The starting design is a nanobody that lies across a helical face and neighbouring loops of its target, a DUF2293 domain-containing protein from Lentisphaerota.

Target: MTMKKPAATPETIAVIDRENGLWYQGKTVTPPAGWKFLPSGDAALTRRVKLAGPHWVVNTFYRNKLSAIGLWAPADIIAAEKTRRKQELASPEYQKRLAASRRQRDKKQARYADEFRAAVLAFLDFAPKWSAVAERLADAVTEHAVPVGSGTVARTERISIEERAEAAVIAWMRHQTSNYDKMSVAHISGERRRVRHEINLESRFVLKEYRRGWDVDQRSCPLAKALRRFDREKDRQSD

Starting nanobody: QVQLQESGGGLVQPGGSLRLSCAASGTSSLSNSVGWYRQAPGKERELVASIFRFLGINYAESVEGRFTISRDNVKNTLYLQMNSLKPEDTAMYYCRDLRSDSWGQGTQVTVSS

The two are predicted to dock like this:
């Protein structure tokens, strides 16, 4: 006489990790015998384990978003793929490819930084007597907006490089020449936007002085003061 | 465009004082960003003092501690109080509204014994 078993959970599902366990379709579920948890962190390993057999993707809620934190899969598959991954990562061929990939990414970021810096200088359009100030400001803005050597490429494709350069200069000046970040602004609809807009206009007026080619007192000018402060902070950090 | 009229210039002895005024005319108001400039014979026009709402008040080093820029929003007037005047302060002084890029016609300040 054969006893009827409850319906089994499918071999490959997504579950939600909650305080009281793993949930699938409104019910708590338990991973099959012989399965083990593989935390997220190595995308190549995770992908290979998923491709090698059945698995449960484990999700959790974080900041109103569903995020994968790992998977359950047969323990022998996880062990085999970990061993294969460890051997691959240790190989000279892999290390050579990794180094080459890093070099290409860094070259691409450096080329973009050069293009961005040139766009900043074009936007500034300072009179020749102020070219040293223009170069220093372009360095500061570019370092902030396009950090080379970070291992990331932070760009947006929504606006032109000229528009990005202008926005970066105005934002840099707003944060470096005003007390905006520390201002106590009434939280009335639109007031924070209005204050930001006025500070941006004042920043543009300062830039216009350098474009005109008239003498600008470097001791009192908000831009000159901000650049000196930025240089002191950079020197303190670059040791 | 804001129309601007300077007044208060003149001849003064070294160590003396003058107060320059700049009135905006008509229905126009001075913007939040205003300044005084000067131009001496044979020299470039230079900033003397400026008021920004958020970036603050700025003075040329040559006048700091001696000159005070201020504004009266009720009278729609910008002022420059000039104390301890020196011969090198001799120049045509101009009022400017930076938002509209409007200039007054200027007022002459002459510091001579």
């Amino acid at each position: 006489m054969t006893m009827k078993k409850p319906a089994a959970t499918p071999e490959t599902i997504a579950v939600i990790d909650r305080e009281n366990g793993l949930w699938y379709q409104g019910k708590t579920v338990t991973p099959p015998a012989g399965w083990k948890f593989l935390p997220s962190g190595d995308a190549a390993l995770t992908r290979r384990v998923k491709l090698a057999g059945p698995h449960w993707v484990v999700n959790t809620f974080y900041r109103n978003k569903l995020s994968a934190i790992g998977l359950w899969a047969p323990a022998d598959i996880i062990a085999a793929e970990k061993t294969r991954r460890k051997q691959e990562l240790a190989s000279p061929e892999y290390q050579k490819r990794l180094a080459a990939s890093r070099r290409q990414r860094d070259k691409k970021q450096a080329r973009y930084a050069d293009e961005f810096r040139a766009a900043v200088l074009a936007f500034l359009d300072f009179a020749p007597k102020w070219s040293a100030v223009a170069e220093r400001l372009a360095d500061a803005v570019t370092e902030h907006a396009v950090p080379v050597g970070s291992g990331t490429v932070a760009r947006t494709e929504r606006i032109s490089i000229e528009e990005r350069a202008e926005a970066a200069v105005i934002a840099w000046m707003r944060h470096q020449t005003s007390n905006y970040d520390k201002m106590s602004v009434a939280h009335i609809s639109g007031e924070r936007r209005r204050v930001r807009h006025e500070i941006n206009l004042e920043s543009r007026f300062v830039l216009k002085e350098y474009r005109r080619g008239w003498d600008v007192d470097q001791r009192s000018c908000p831009l000159a003061k901000a650049l000196r402060r930025f240089d002191r902070e950079k020197d303190r950090q670059s040791d | 465009q804001v129309q601007l009229q300077e007044s208060g210039g003149g001849l003064v002895q070294p160590g003396g004082s003058l107060r320059l005024s700049c009135a905006a005319s008509g229905t126009s108001s001075l913007s939040n960003s205003v300044g005084w400039y000067r131009q001496a014979p044979g020299k470039e026009r230079e900033l003397v003092a400026s008021i920004f709402r958020f970036l603050g008040i700025n003075y040329a080093e040559s006048v700091e501690g001696r000159f005070t820029i201020s504004r009266d929003n009720v009278k729609n007037t910008l002022y420059l109080q000039m104390n301890s005047l020196k011969p090198e302060d001799t120049a045509m002084y101009y009022c400017r509204d930076l938002r509209s890029d409007s200039w007054g016609q200027g007022t002459q300040v002459t510091v001579s014994s």

Structures and changes in binding are all computed, and no measurement has confirmed them. Numbering is sequential along each chain, not by an antibody scheme; residues named below 114 are the binder's, and those above 170 the target's.

The binder's CDR2 loop gathers around target Glu202, with Phe54 reaching Met183, Val195 and Ile199. CDR1 and CDR3 touch Glu198 and Phe205, while the framework meets Glu209 and Trp214. Each round edits the best design so far, called the template.

Do tyrosine in place of Phe52, threonine in place of Arg53 and alanine in place of Phe54 do anything to binding? Yes, they are predicted to weaken it greatly, and no reliable pose emerges. In CDR2, Phe52 covers target Glu202, Phe205 and Val206, Arg53 has a backbone hydrogen bond to Glu202, and Phe54 fills a largely nonpolar patch. Alanine probably leaves that patch bare, but the edits cannot be judged separately.

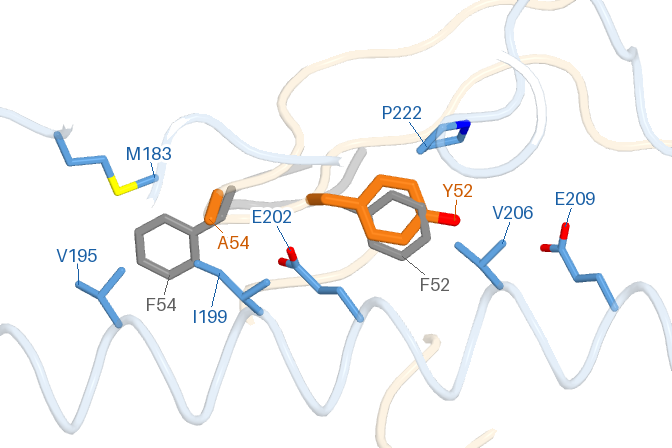
Alanine in place of Phe54 and tyrosine in place of Phe52 near Ile199, Glu202 and Val206, with old side chains gray, new ones orange and target residues blue. Throughout, dashed lines are the polar contacts of just the one model drawn; the description keeps to bonds found in a majority of the models.

Is binding impaired by methionine in place of Phe54? Yes, predicted binding suffers, and the pose becomes uncertain. The template's ring rests against target Met183, Val195, Glu198, Ile199 and Glu202. Methionine is also nonpolar, but its slender, flexible chain may fit this surface less snugly.

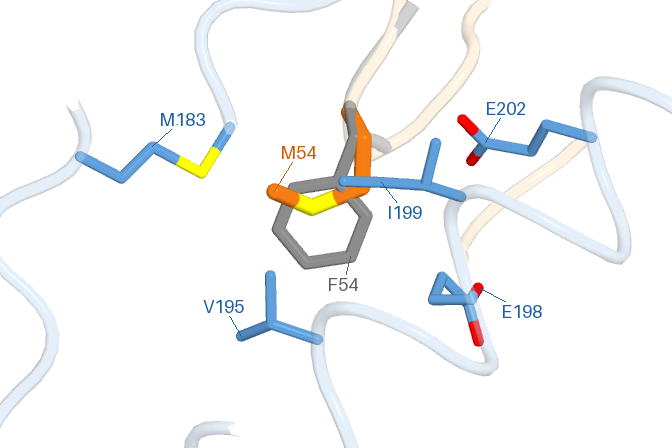
Methionine in place of Phe54, with target Met183, Val195 and Ile199.

Does tryptophan in place of Arg99 leave the binder binding better or worse than the template? Worse, by prediction, with no dependable pose. This CDR3 arginine forms a salt bridge with target Glu198 and leans on Phe205. Tryptophan cannot supply the positive charge, which may explain the loss.

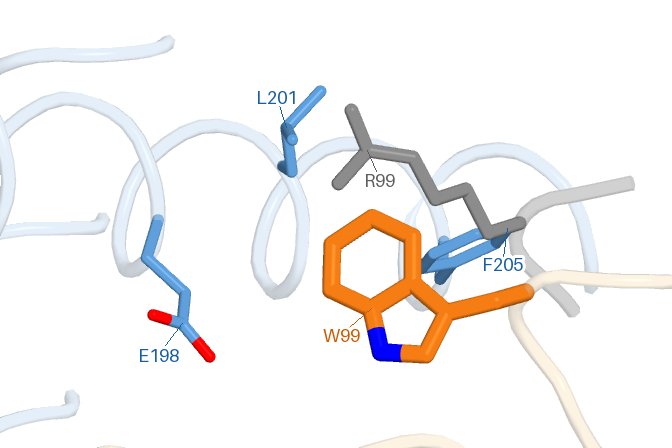
Tryptophan in place of Arg99, with target Glu198, Leu201 and Phe205.

How does predicted affinity change with arginine in place of Phe54? It falls sharply, and the binder cannot be placed with confidence. Although target Glu198 and Glu202 border the site, arginine probably brings its charge against the nonpolar Met183, Val195 and Ile199 that the ring covers.

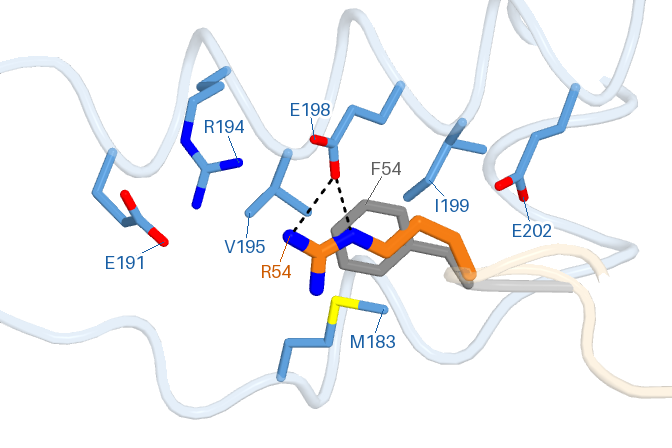
Arginine in place of Phe54, among target Met183, Val195, Glu198, Ile199 and Glu202.

Do isoleucine in place of Phe52, tyrosine in place of Leu55 and phenylalanine in place of Tyr59 weaken or strengthen binding? They weaken predicted binding severely, leaving no trustworthy pose. Phe52 lies on the target helix, Leu55 touches Glu202 and Pro222, and Tyr59 has a backbone hydrogen bond to Ser220. Reshaping CDR2 may spoil its fit, though no single edit can be blamed.

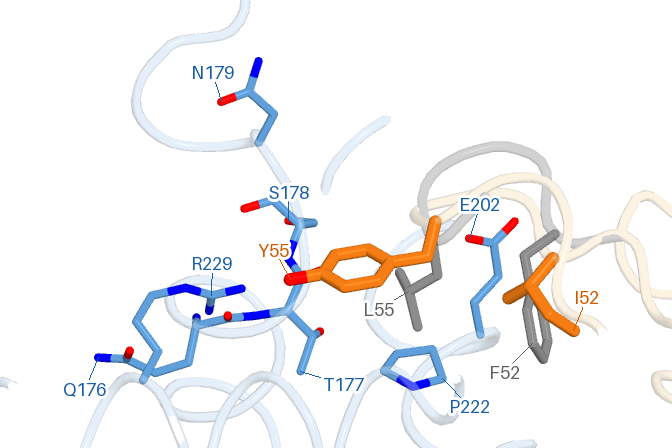
Tyrosine in place of Leu55 and isoleucine in place of Phe52, laid onto the earlier pose near target Thr177, Glu202 and Pro222.

Would asparagine in place of Ser33 help or hurt the interaction? It is predicted to help greatly, and the variant becomes the template. In CDR1, serine touches only target Phe205; the longer amide keeps that contact and hydrogen-bonds to Glu202. Binder Ser50 and Asn58 also gain hydrogen bonds to Glu209 as Arg96 loses its salt bridge there, and Leu47 meets Trp214. The benefit may therefore come partly from a resettled interface.

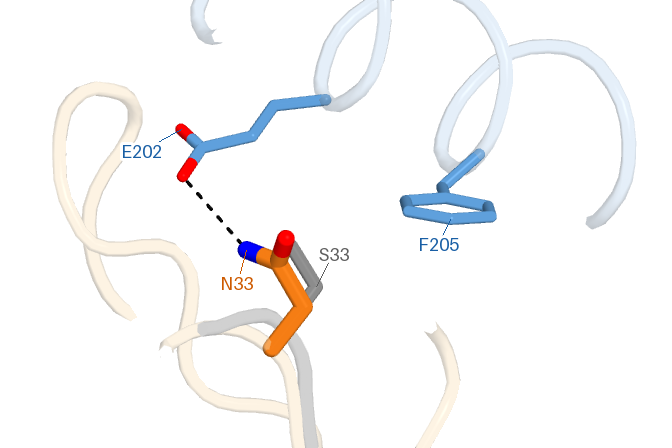
Asparagine in place of Ser33, with target Glu202 and Phe205.

Does isoleucine in place of Leu55 do anything to binding? Yes, it weakens predicted binding substantially. Isoleucine keeps target Glu202 and Pro222 but loses Thr177, and the pose shifts, ending the packing of binder Tyr37 and Leu47 on Trp214. That wider disturbance may matter more than the local change in branching.

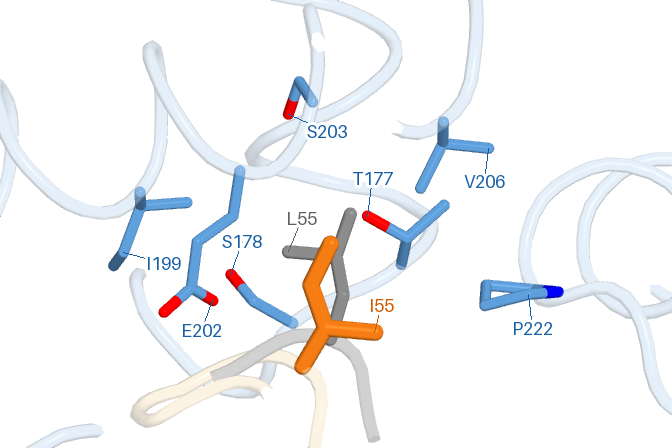
Isoleucine in place of Leu55, near target Thr177, Glu202 and Pro222.

Is binding impaired by lysine in place of Tyr59? No, predicted binding is enhanced, and this becomes the template. At the end of CDR2, lysine retains the backbone-to-backbone hydrogen bond with target Asp217 and drops the bond to Ser220, while binder Glu61 gains a backbone bond to Asp215. A positive charge plausibly suits this acidic loop, although no salt bridge appears.

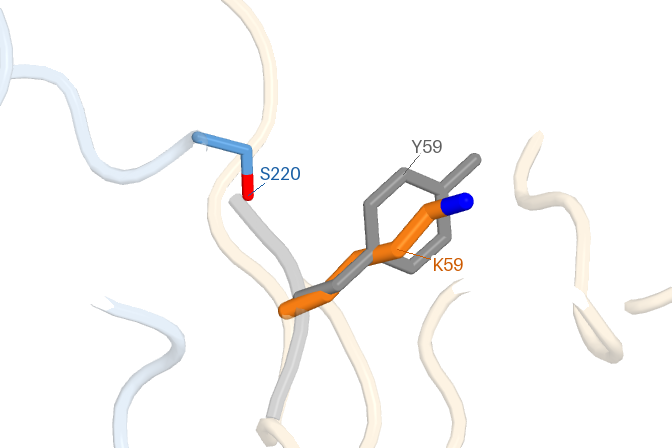
Lysine in place of Tyr59, beside target Ser220.

On this template, does isoleucine in place of Leu55 leave binding better or worse? Neither; predicted binding looks about equal, and leucine stays. Isoleucine again loses target Thr177, but now adds Ser203 and Val206, and the Trp214 contacts survive. The same edit can evidently fare differently in different backgrounds.

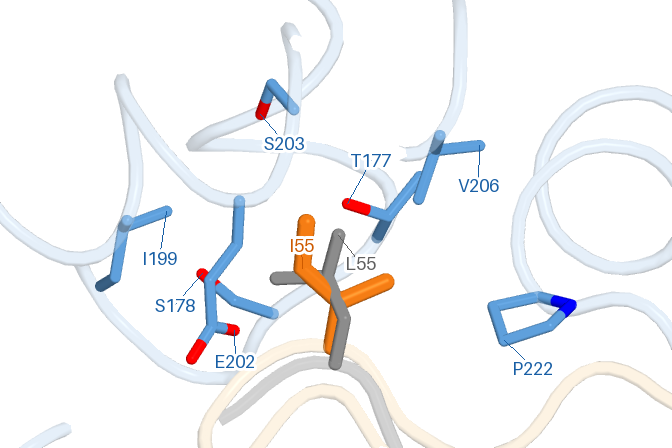
Isoleucine in place of Leu55, near target Glu202, Ser203, Val206 and Pro222.

How does predicted affinity change with serine in place of Asn33, valine in place of Asn58 and methionine in place of Leu98? It rises, and all three edits carry forward. The restored serine gives up the bond to target Glu202 but still touches Phe205, as does methionine in CDR3. Valine trades a hydrogen bond to Glu209 and contact with Cys221 and Pro222 for packing on Val216, while binder Tyr37 bonds to Glu209. The nonpolar pairing may help, but no edit can be credited alone.

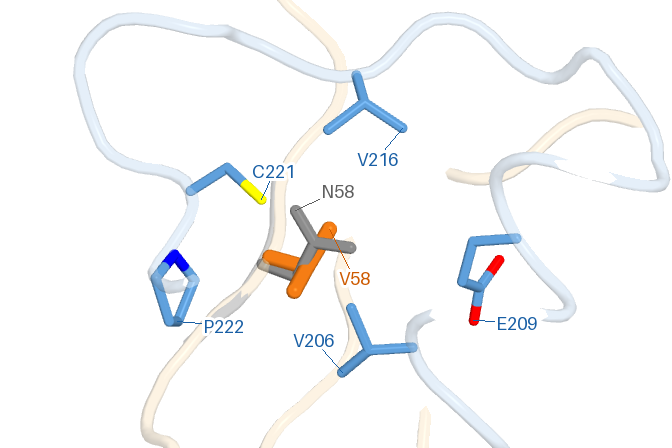
Valine in place of Asn58, with target Glu209, Val216, Cys221 and Pro222.

Do glutamate in place of Ser33, aspartate in place of Phe52 and methionine in place of Phe54 weaken or strengthen binding? They weaken it drastically in the prediction, and no convincing pose remains. Ser33 and Phe52 contact target Phe205, close to Glu202, so acids here probably face repulsion while sacrificing packing. Methionine at 54 has already fared poorly alone.

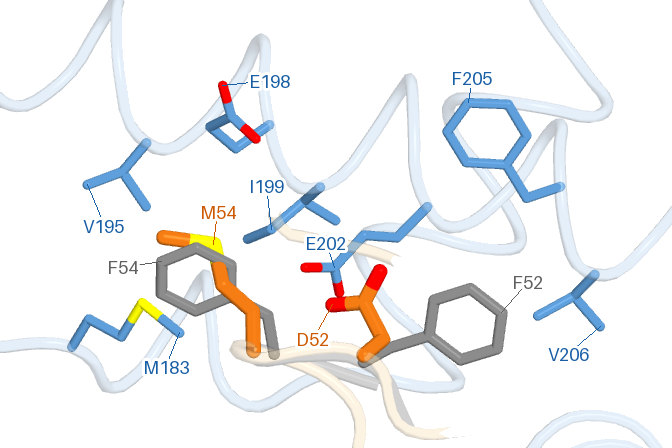
Methionine in place of Phe54 and aspartate in place of Phe52, laid onto the earlier pose near target Ile199, Glu202 and Phe205.

Would tyrosine in place of Phe54 help or hurt? Neither, really; predicted binding holds, and phenylalanine stays. Tyrosine keeps all the same contacts, including target Met183, Val195 and Ile199, suggesting that the ring does the work and the hydroxyl is merely tolerated.

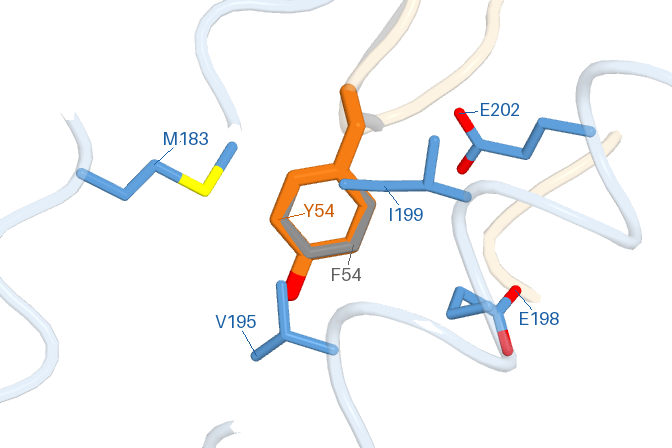
Tyrosine in place of Phe54, with target Met183, Val195 and Ile199.

Does methionine in place of Lys59 do anything to binding? Yes, predicted binding becomes much weaker. The backbone bond to target Asp217 gives way to one with Ser220, and binder Arg45 and Leu47 lose their hold on Trp214. Since uncharged tyrosine also trails lysine, charge may help seat this end of the interface.

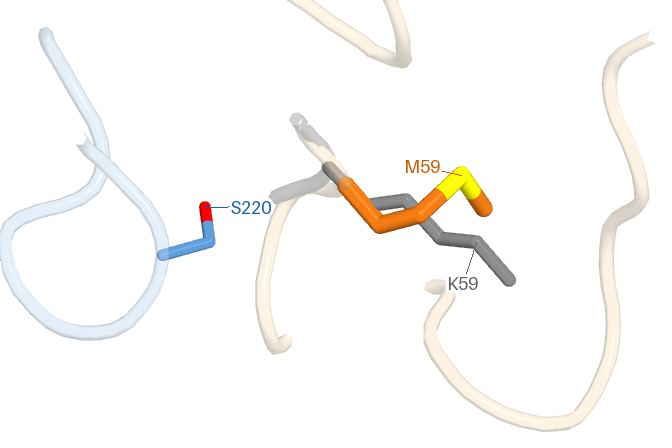
Methionine in place of Lys59 near target Ser220, with the old binder laid onto the new pose.

Is binding impaired by leucine in place of Phe54, phenylalanine in place of Leu55 and isoleucine in place of Val58? No, predicted binding is preserved, and the template stands. Leucine keeps target Ile199 but loses Met183 and Val195, while the new ring at 55 reaches Thr177, Val206, Pro222 and Leu223. Isoleucine exchanges Val216 for Glu209 and Cys221. Gains may offset losses, so a ring at 54 is not always required.

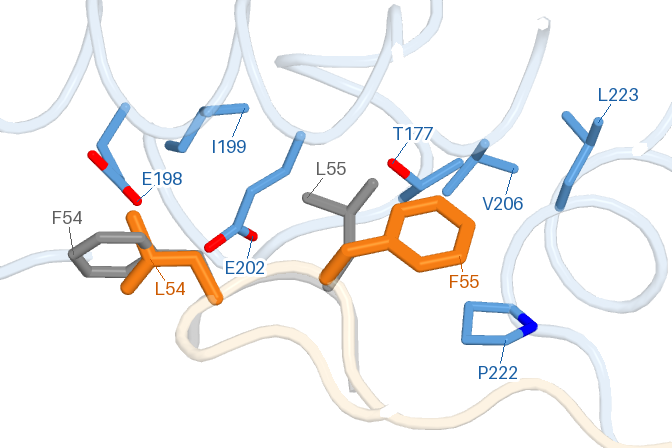
Leucine in place of Phe54 and phenylalanine in place of Leu55, near target Thr177, Ile199, Val206 and Pro222.

Does histidine in place of Asn32 leave binding better or worse? Neither; the prediction is about level, and asparagine stays. This CDR1 position loses its hydrogen bond to target Glu198 and only grazes Glu198 and Glu202. Binder Arg53 takes over the Glu198 salt bridge from Arg99, perhaps compensating.

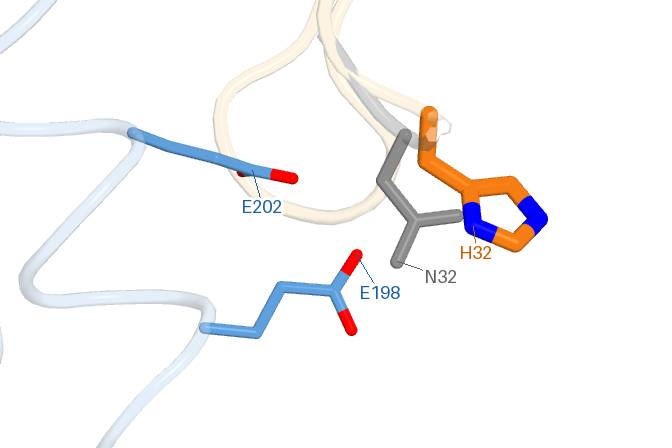
Histidine in place of Asn32, with target Glu198 and Glu202.

The best design overall is the template from round ten, differing from the start by Val58, Lys59 and Met98. Its modelled interface is confident, and its predicted binding is far better than at the start.

Final nanobody: QVQLQESGGGLVQPGGSLRLSCAASGTSSLSNSVGWYRQAPGKERELVASIFRFLGIVKAESVEGRFTISRDNVKNTLYLQMNSLKPEDTAMYYCRDMRSDSWGQGTQVTVSS

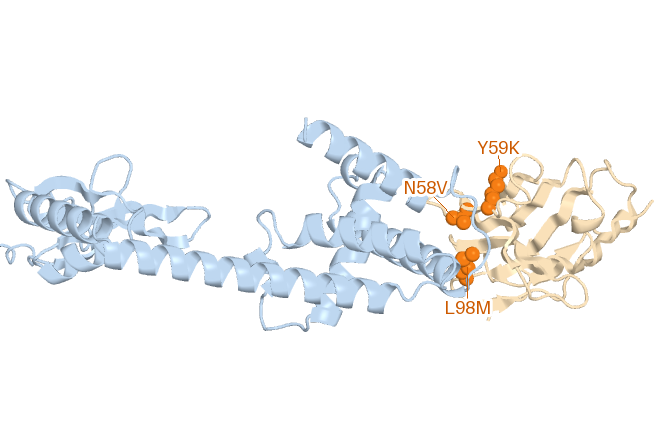
The final complex, with the target pale blue, the binder pale orange and side chains that differ from the start as orange spheres.

The predictions favor a CDR2 that covers nonpolar surface and keeps its backbone bonds to target Glu202. They favor phenylalanine or tyrosine at binder position 54 against Met183, Val195 and Ile199, and a nonpolar side chain at 55. Phe52 over Phe205 and Val206 is best retained, though it is only ever changed alongside other residues. Positive side chains suit 59, near the target's acidic loop, and 99, near Glu198. Serine or asparagine serves at 33, and Val58 and Met98 are supported as part of a combination. Framework contact with Trp214 is worth preserving, since its loss accompanies large predicted setbacks. The changes to avoid are arginine or methionine at 54, methionine at 59, tryptophan at 99 and, probably, acids facing the glutamate-rich helix.